The target is a TrmB family transcriptional regulator from Staphylococcus.

Target sequence: MTLEQRVLLAFENAEQFTYKDVANEFQIKQQYAKTILSRLKTKEKIESTDKGFWKVIQNEITYSTNERKKQVLQEQFEHLAELNQESTDATEIEERIKLMIRLANLF

Starting binder sequence: SDDIDEKDLTPEEKKELRKFARAFKKIIRRLARVDLRKLRLVKSGKYTEEEKRNYKKSVEKINAEFNKVSRRHHRYLRRIRRRIAAQN

Predicted starting complex, target first:
């Protein structure tokens, strides 16, 4: 588990936290804690609640909206539709069919 | 930031989005059936140059339909996002 993931887990339920709280929790330098929080903000994993205060975003979408997931699956369909169209190998064709059936069931 | 929370969807929006999901599922299954037909032709030694052209036309038609539904889905999601933004 990465340090960024450990920060998210440790402060998941915190009303707010600071870079000093992160530095203390993980025994790291304050400047390195600021760097980690900057990365997490850029990735939209935390948001500012006030100047110098942070909160973990509870509604992170990586698993939460059916519609965002479907947009990714649409892109996967385009890849799959182009994959190995020229193939006459029965095993490759069968694997492509299995992938399509799996993809259809995720919609 | 661009994502839509399910709790912010109206019942009508949920119903329409389920229609899109069913449409995508149907189109993907149709492509799987086209590949199954190709598989049968390959195994029986009947995958001629004519059947190869038929396969490519079928895949092209299915891809075009999928892209059309995808564009409509994207526009519908954008409409929902504008509604939510206007309420905030």
């Amino acid at each position: 588990m990465t340090l960024e993931q450990r920060v998210l887990l440790a402060f998941e339920n915190a009303e707010q936290f600071t870079y000093k709280d992160v530095a203390n929790e993980f025994q790291i330098k304050q400047q390195y804690a600021k760097t980690i929080l900057s990365r997490l903000k850029t990735k939209e994993k935390i948001e500012s609640t006030d100047k110098g205060f942070w909160k973990v975003i509870q509604n992170e979408i990586t698993y939460s909206t059916n519609e965002r997931k479907k947009q990714v699956l649409q892109e996967q369909f385009e890849h799959l539709a182009e994959l190995n169209q020229e193939s006459t190998d029965a095993t490759e064709i069968e694997e492509r069919i299995k992938l399509m059936i799996r993809l259809a069931n995720l919609f | 930031s661009d994502d839509i929370d399910e709790k912010d969807l109206t019942p009508e929006e949920k119903k329409e989005l389920r229609k899109f999901a069913r449409a995508f599922k149907k189109i993907i299954r149709r492509l799987a059936r086209v590949d199954l037909r190709k598989l049968r032709l390959v195994k029986s030694g009947k995958y001629t140059e004519e059947e190869k052209r038929n396969y490519k036309k079928s895949v092209e038609k299915i891809n075009a339909e999928f892209n059309k539904v995808s564009r409509r889905h994207h526009r519908y999601l954008r409409r929902i996002r504008r509604r939510i933004a206007a309420q905030n």

All structures here are computed, and every effect comes from comparing predicted interfaces rather than from measurement.

The binder with R29K/D35G/K52L is predicted to underperform the starting design, which remains the incumbent. No reliable pose emerges. Binder R29 and K52 only graze the target, but D35, in the first helix, forms a salt bridge with target R96 and lies against I97 and M100. Glycine offers neither charge nor packing and tends to destabilize helices, making it a plausible, though unproven, cause.

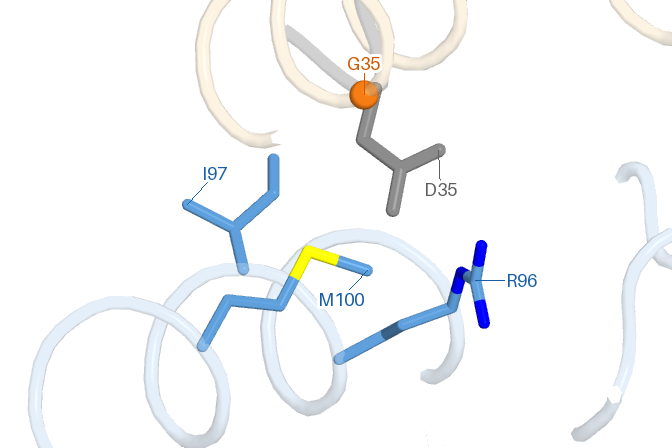
D35G overlaid on the earlier pose near target R96, I97 and M100, with the old side chain gray, the new orange and target residues blue. The close-ups each come from a single predicted structure, whose polar contacts are dashed; a bond that most other predictions lack is treated as absent in the text.

The K7L/K25R/L39I mutant loses predicted affinity and has no dependable pose. In the incumbent, K7 makes no lasting contact, K25 rests on target A104, and L39 fits against target A90, I93 and E94. Isoleucine branches closer to the backbone than leucine and may fit there less well, but the three effects cannot be separated.

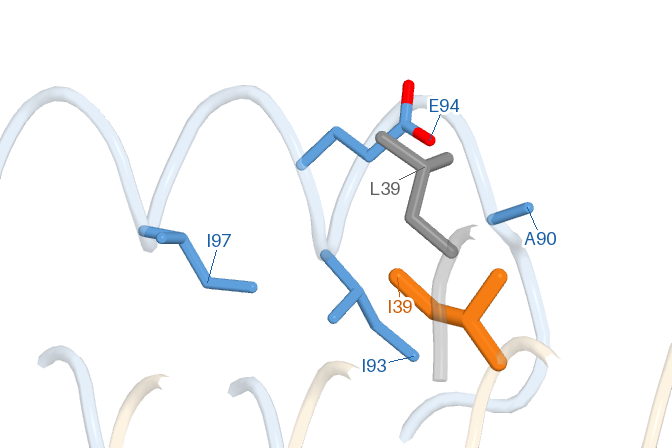
L39I beside target A90, I93, E94 and I97.

The modelled grip of F24L/S70D loosens sharply, and its placement is uncertain. Binder F24 packs against target Q74 and F107, while S70, in the second helix, brushes the same Q74. Losing the broad aromatic ring, adding a charge beside it, or both could disturb this patch.

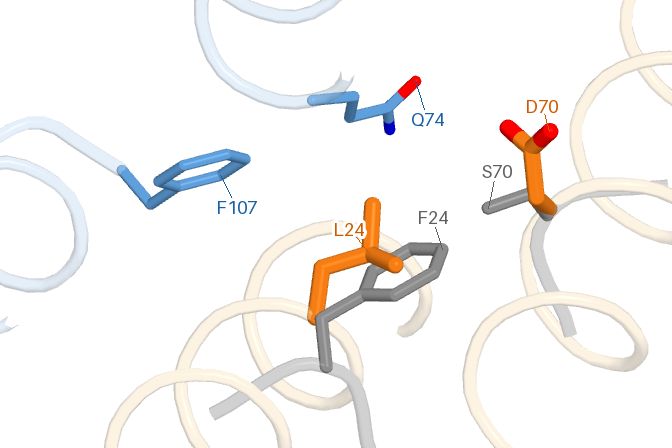
F24L/S70D with target Q74 and F107.

Against the target, D35Y/Y47H/Y55V is predicted to perform far worse than the incumbent. Both D35 and Y55 make polar bonds to target R96, and the loop residue Y47 leans on target T88. The changes remove both groups that bond to R96, which may explain the loss, although no trustworthy pose is available to confirm it.

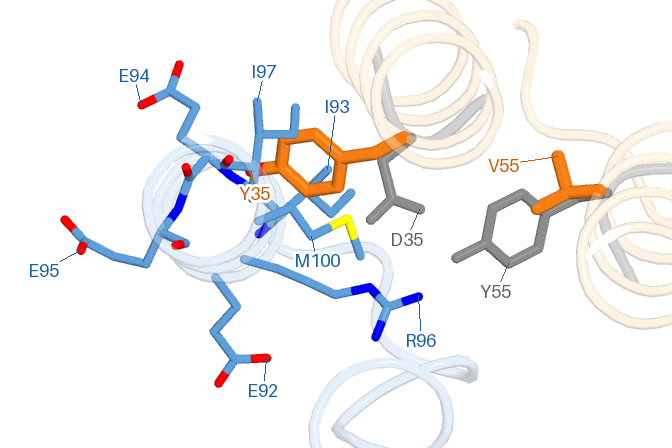
D35Y and Y55V overlaid on the earlier pose near target R96, I97 and M100.

For F66I/S70L, computed affinity falls steeply, again without a settled pose. Binder F66 covers target Q74 and F77 from the second helix. Isoleucine keeps the hydrophobicity but lacks the flat face, and leucine adds bulk at neighboring position 70. As with F24L/S70D, the loss of a ring cannot be distinguished from the loss of the small serine.

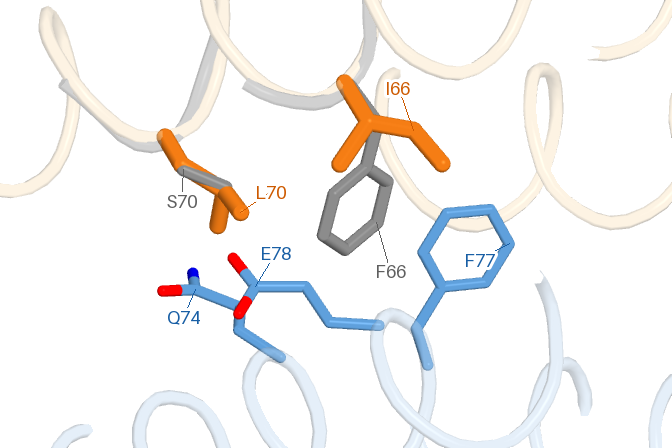
F66I/S70L overlaid on the earlier pose beside target Q74, F77 and E78.

The binder with V59L is predicted to underperform the incumbent. V59, in the second helix, lies just within reach of target A81 and Q85. A longer side chain might crowd them or the binder's own helices, but the mutant cannot be placed confidently, so the contacts offer no answer.

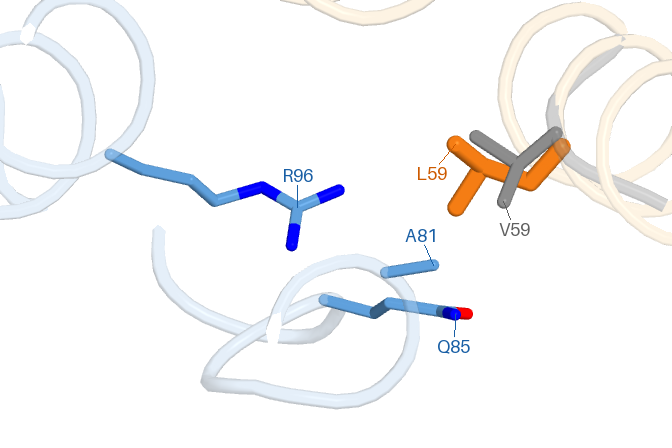
V59L overlaid on the earlier pose near target A81, Q85 and R96.

The R29L/R79K/R81N mutant gains greatly in predicted affinity and becomes the incumbent. Where R29 skimmed target A104 and N105, leucine packs on A104. Position 79 stays out of contact, but N81, unlike the arginine before it, rests on target T62 and hydrogen-bonds to its backbone.

The pose also shifts. Binder L77 reaches target I61, while binder I4 packs on target T62 and pairs backbone to backbone with target Y63. The gain probably reflects both nonpolar packing at 29 and this newly engaged target loop.

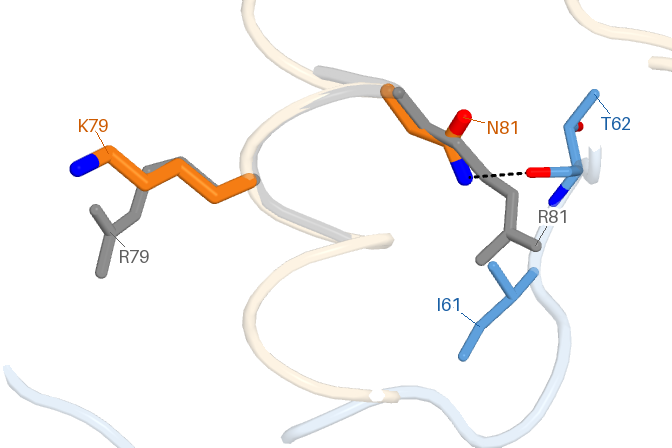
R79K and R81N near target I61 and T62, with the old binder overlaid on the new pose.

The predicted grip of Y55H loosens. In the shifted pose, Y55 packs on target Q85, which the smaller histidine hardly reaches. Binder K38 also comes near the like charge of target R96. Lost packing and added repulsion may both contribute.

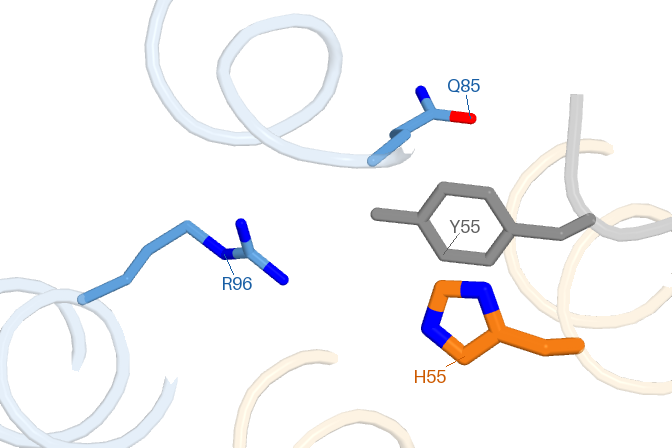
Y55H with target Q85 and R96.

Against the target, L36M/N67Y is predicted to perform far better than the incumbent, and replaces it. Methionine keeps leucine's contact with target I97. In the second helix, N67 only grazed target E78, whereas tyrosine packs on target K43 and E78 and hydrogen-bonds to the latter. Elsewhere, binder E6 bonds to the backbone of target N66, and binder A21 meets target F107. Tyrosine's reach and hydroxyl offer the likelier explanation, though it is not tested alone.

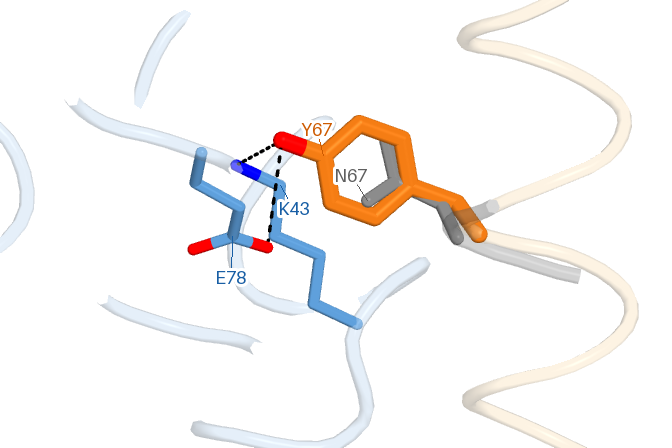
N67Y with target K43 and E78, the old binder overlaid on the new pose.

For I28T/N81K, predicted affinity falls a long way. I28 sits among target F77, M100, A104 and F107; threonine trades F107 for L103 and brings a hydroxyl into nonpolar surroundings. Lysine at 81 lets go of target T62. Binder I4 also loses its hold on target T62 and Y63, and binder D3 its salt bridge to target R68. New contacts from binder I27, D35 and S70 apparently do not compensate.

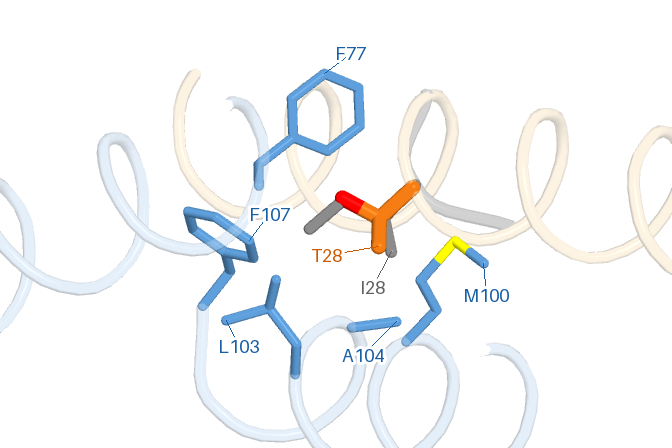
I28T among target F77, M100, L103, A104 and F107, with the old binder overlaid on the new pose.

The binder with E6G/H74M is predicted to underperform the incumbent. Glycine gives up the hydrogen bonds from E6 to target S64 and the N66 backbone, although binder D5 takes them over. H74 packs on target I61 and bonds to target Q71, whereas methionine packs on target N59 instead. Binder I4, L77 and N81 each lose a contact with the target loop, suggesting a poorer fit along it.

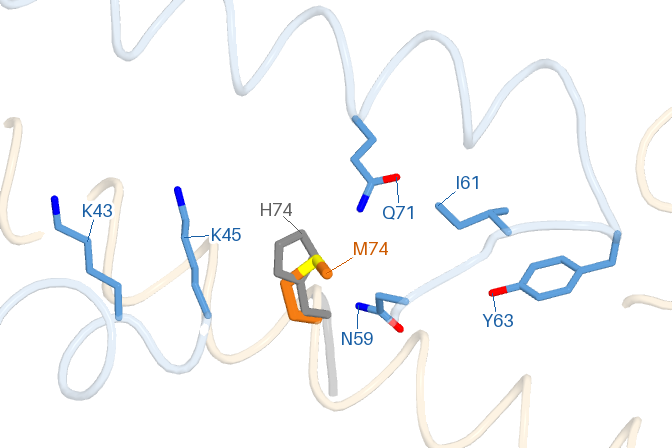
H74M near target N59, I61 and Q71.

The K25E/L31K/D35E mutant loses much of its predicted affinity and has no credible pose. All three positions face the target from the first helix: K25 meets target A104, L31 covers F77, A81 and M100, and D35 now bonds to N84 and packs on N84 and I97. A charge reversal, a new charge and a longer acid arrive together, so none can be singled out.

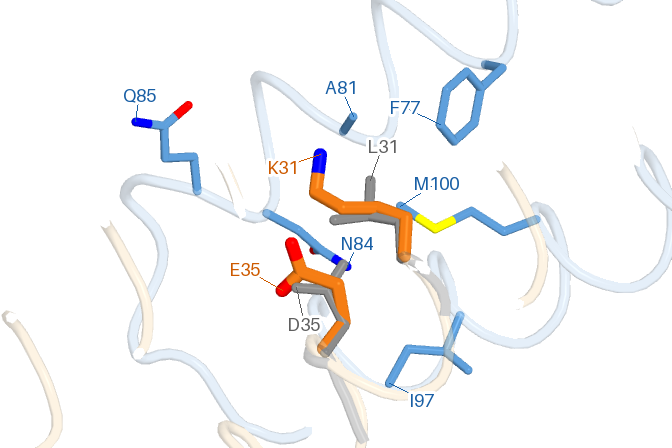
L31K and D35E overlaid on the earlier pose near target F77, A81, N84, I97 and M100.

The modelled grip of N81Y loosens markedly. Tyrosine makes no stable contact where asparagine bonded to the backbone of target T62. Binder I4 loses its packing on T62, and binder E6 its bonds to target S64 and N66. Arginine and lysine also fail to engage here, suggesting that a short amide suits the spacing and helps seat the neighboring binder loop.

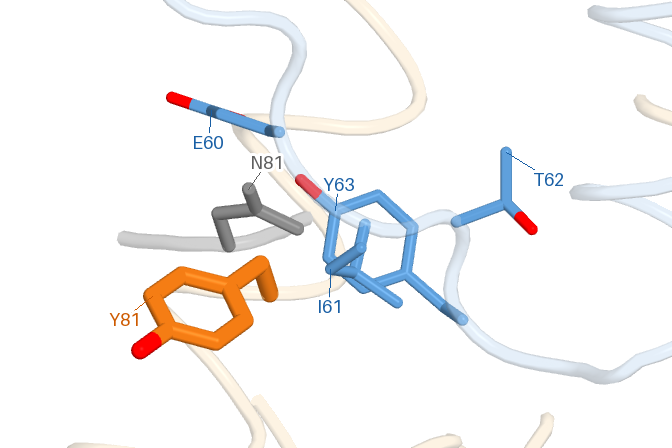
N81Y beside target E60, I61, T62 and Y63.

Against the target, L31R is predicted to perform better than the incumbent and is carried forward. Arginine retains leucine's packing on target F77, A81 and M100 and adds a hydrogen bond to the A81 backbone. Binder A21 gains contact with target K70, while binder D35 stops packing on target N84. Arginine's hydrocarbon stem seems to stand in for leucine while its tip finds a polar partner. The earlier mutant containing L31K had two other changes, so it cannot show whether lysine would serve.

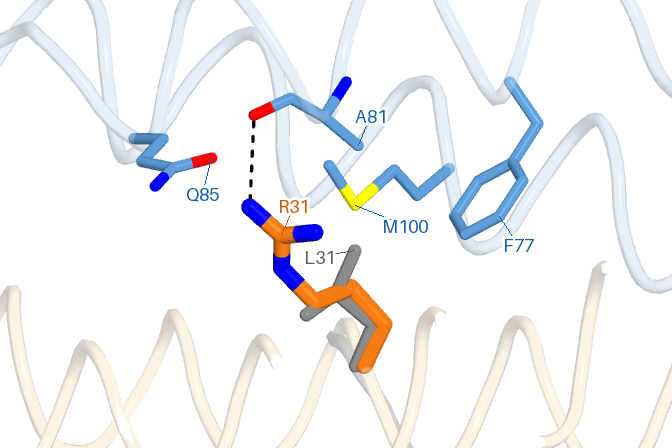
L31R with target F77, A81, Q85 and M100.

For M36Q, predicted affinity stays about level, and the incumbent is kept. Glutamine packs on target I97 just as methionine and leucine do, so this position appears to tolerate a polar tip. Binder Y67 loses contact with target K43 at little apparent cost.

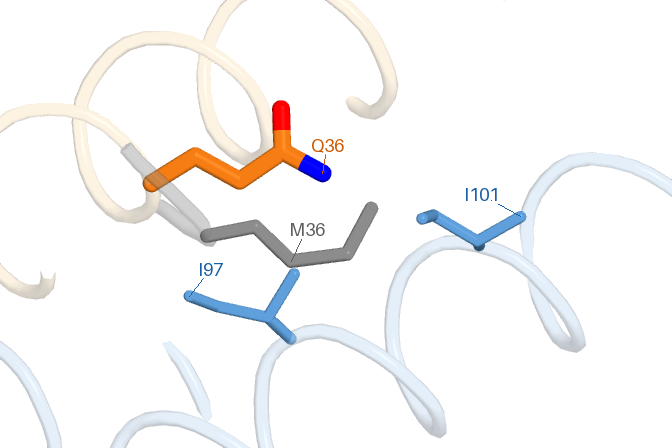
M36Q beside target I97 and I101.

The binder with L77P/R78Y is predicted to underperform the incumbent. Proline keeps leucine's contacts with target I61 and Y63 and adds T62. Tyrosine packs on target E44, E60 and I61 and bonds to the I61 backbone, but forfeits the salt bridge from R78 to target E44. Binder I4 slips toward target I61. The lost charge pair, or proline straining the helix, may outweigh the added contacts.

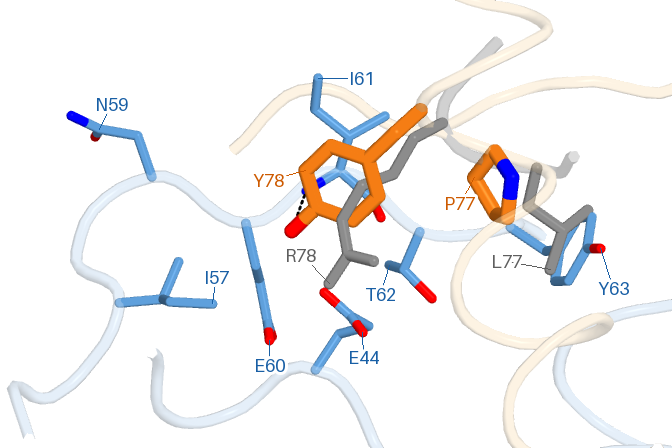
L77P/R78Y near target E44, E60, I61, T62 and Y63.

The L29R/R31L mutant, which restores two starting residues, loses predicted affinity heavily. Position 31 keeps its packing but drops the bond to target A81, undoing the earlier gain. Position 29 exchanges packing on target I101 and A104 for a hydrogen bond to target N105. The loss is larger than the gain from L31R, suggesting that leucine at 29 matters too.

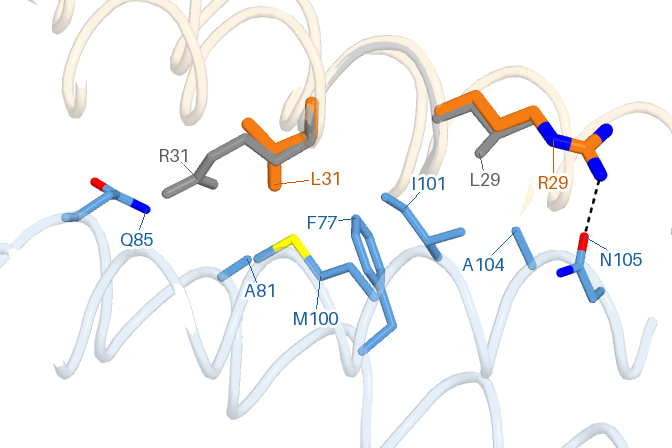
L29R/R31L near target F77, A81, M100, I101, A104 and N105.

The best design carries R29L/L31R/L36M/N67Y/R79K/R81N. It has a confidently modelled interface and is predicted to bind far better than the starting design.

Final binder sequence: SDDIDEKDLTPEEKKELRKFARAFKKIILRRARVDMRKLRLVKSGKYTEEEKRNYKKSVEKINAEFYKVSRRHHRYLRKINRRIAAQN

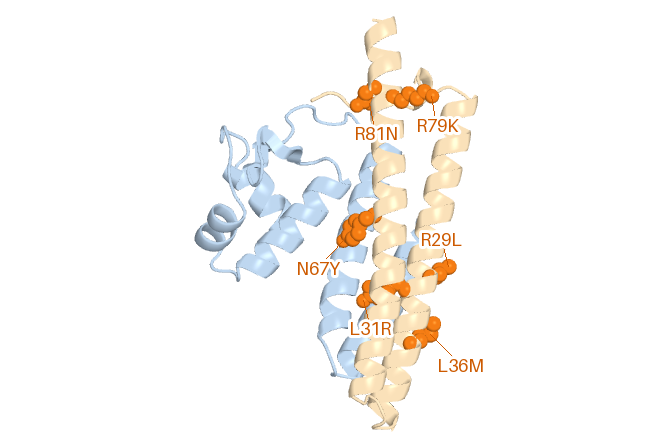
The final complex, with the target pale blue, the binder pale orange and the changed side chains as orange spheres.

The predictions favor a binder that covers the target's nonpolar helical face around F77, I93, I97, M100, A104 and F107. Binder F24, I28, L29, L39 and F66 supply the aromatic and aliphatic surface, though their evidence comes from combined changes. Position 31 does best with arginine, which both packs and bonds to the backbone, while position 36 accepts methionine or glutamine. Tyrosines at binder 55 and 67 reach target Q85 and E78.

They also favor holding the target loop around I61 to S64, through a short amide at binder 81, backbone pairing at binder I4 and packing from binder H74 and L77, with binder R78 meeting target E44 nearby. The clearest changes to avoid are tyrosine at 81, histidine at 55 and, in the starting pose, leucine at 59. More tentatively, the predictions discourage polar replacements at 28 and 29, replacing D35 or S70, and proline in the second helix.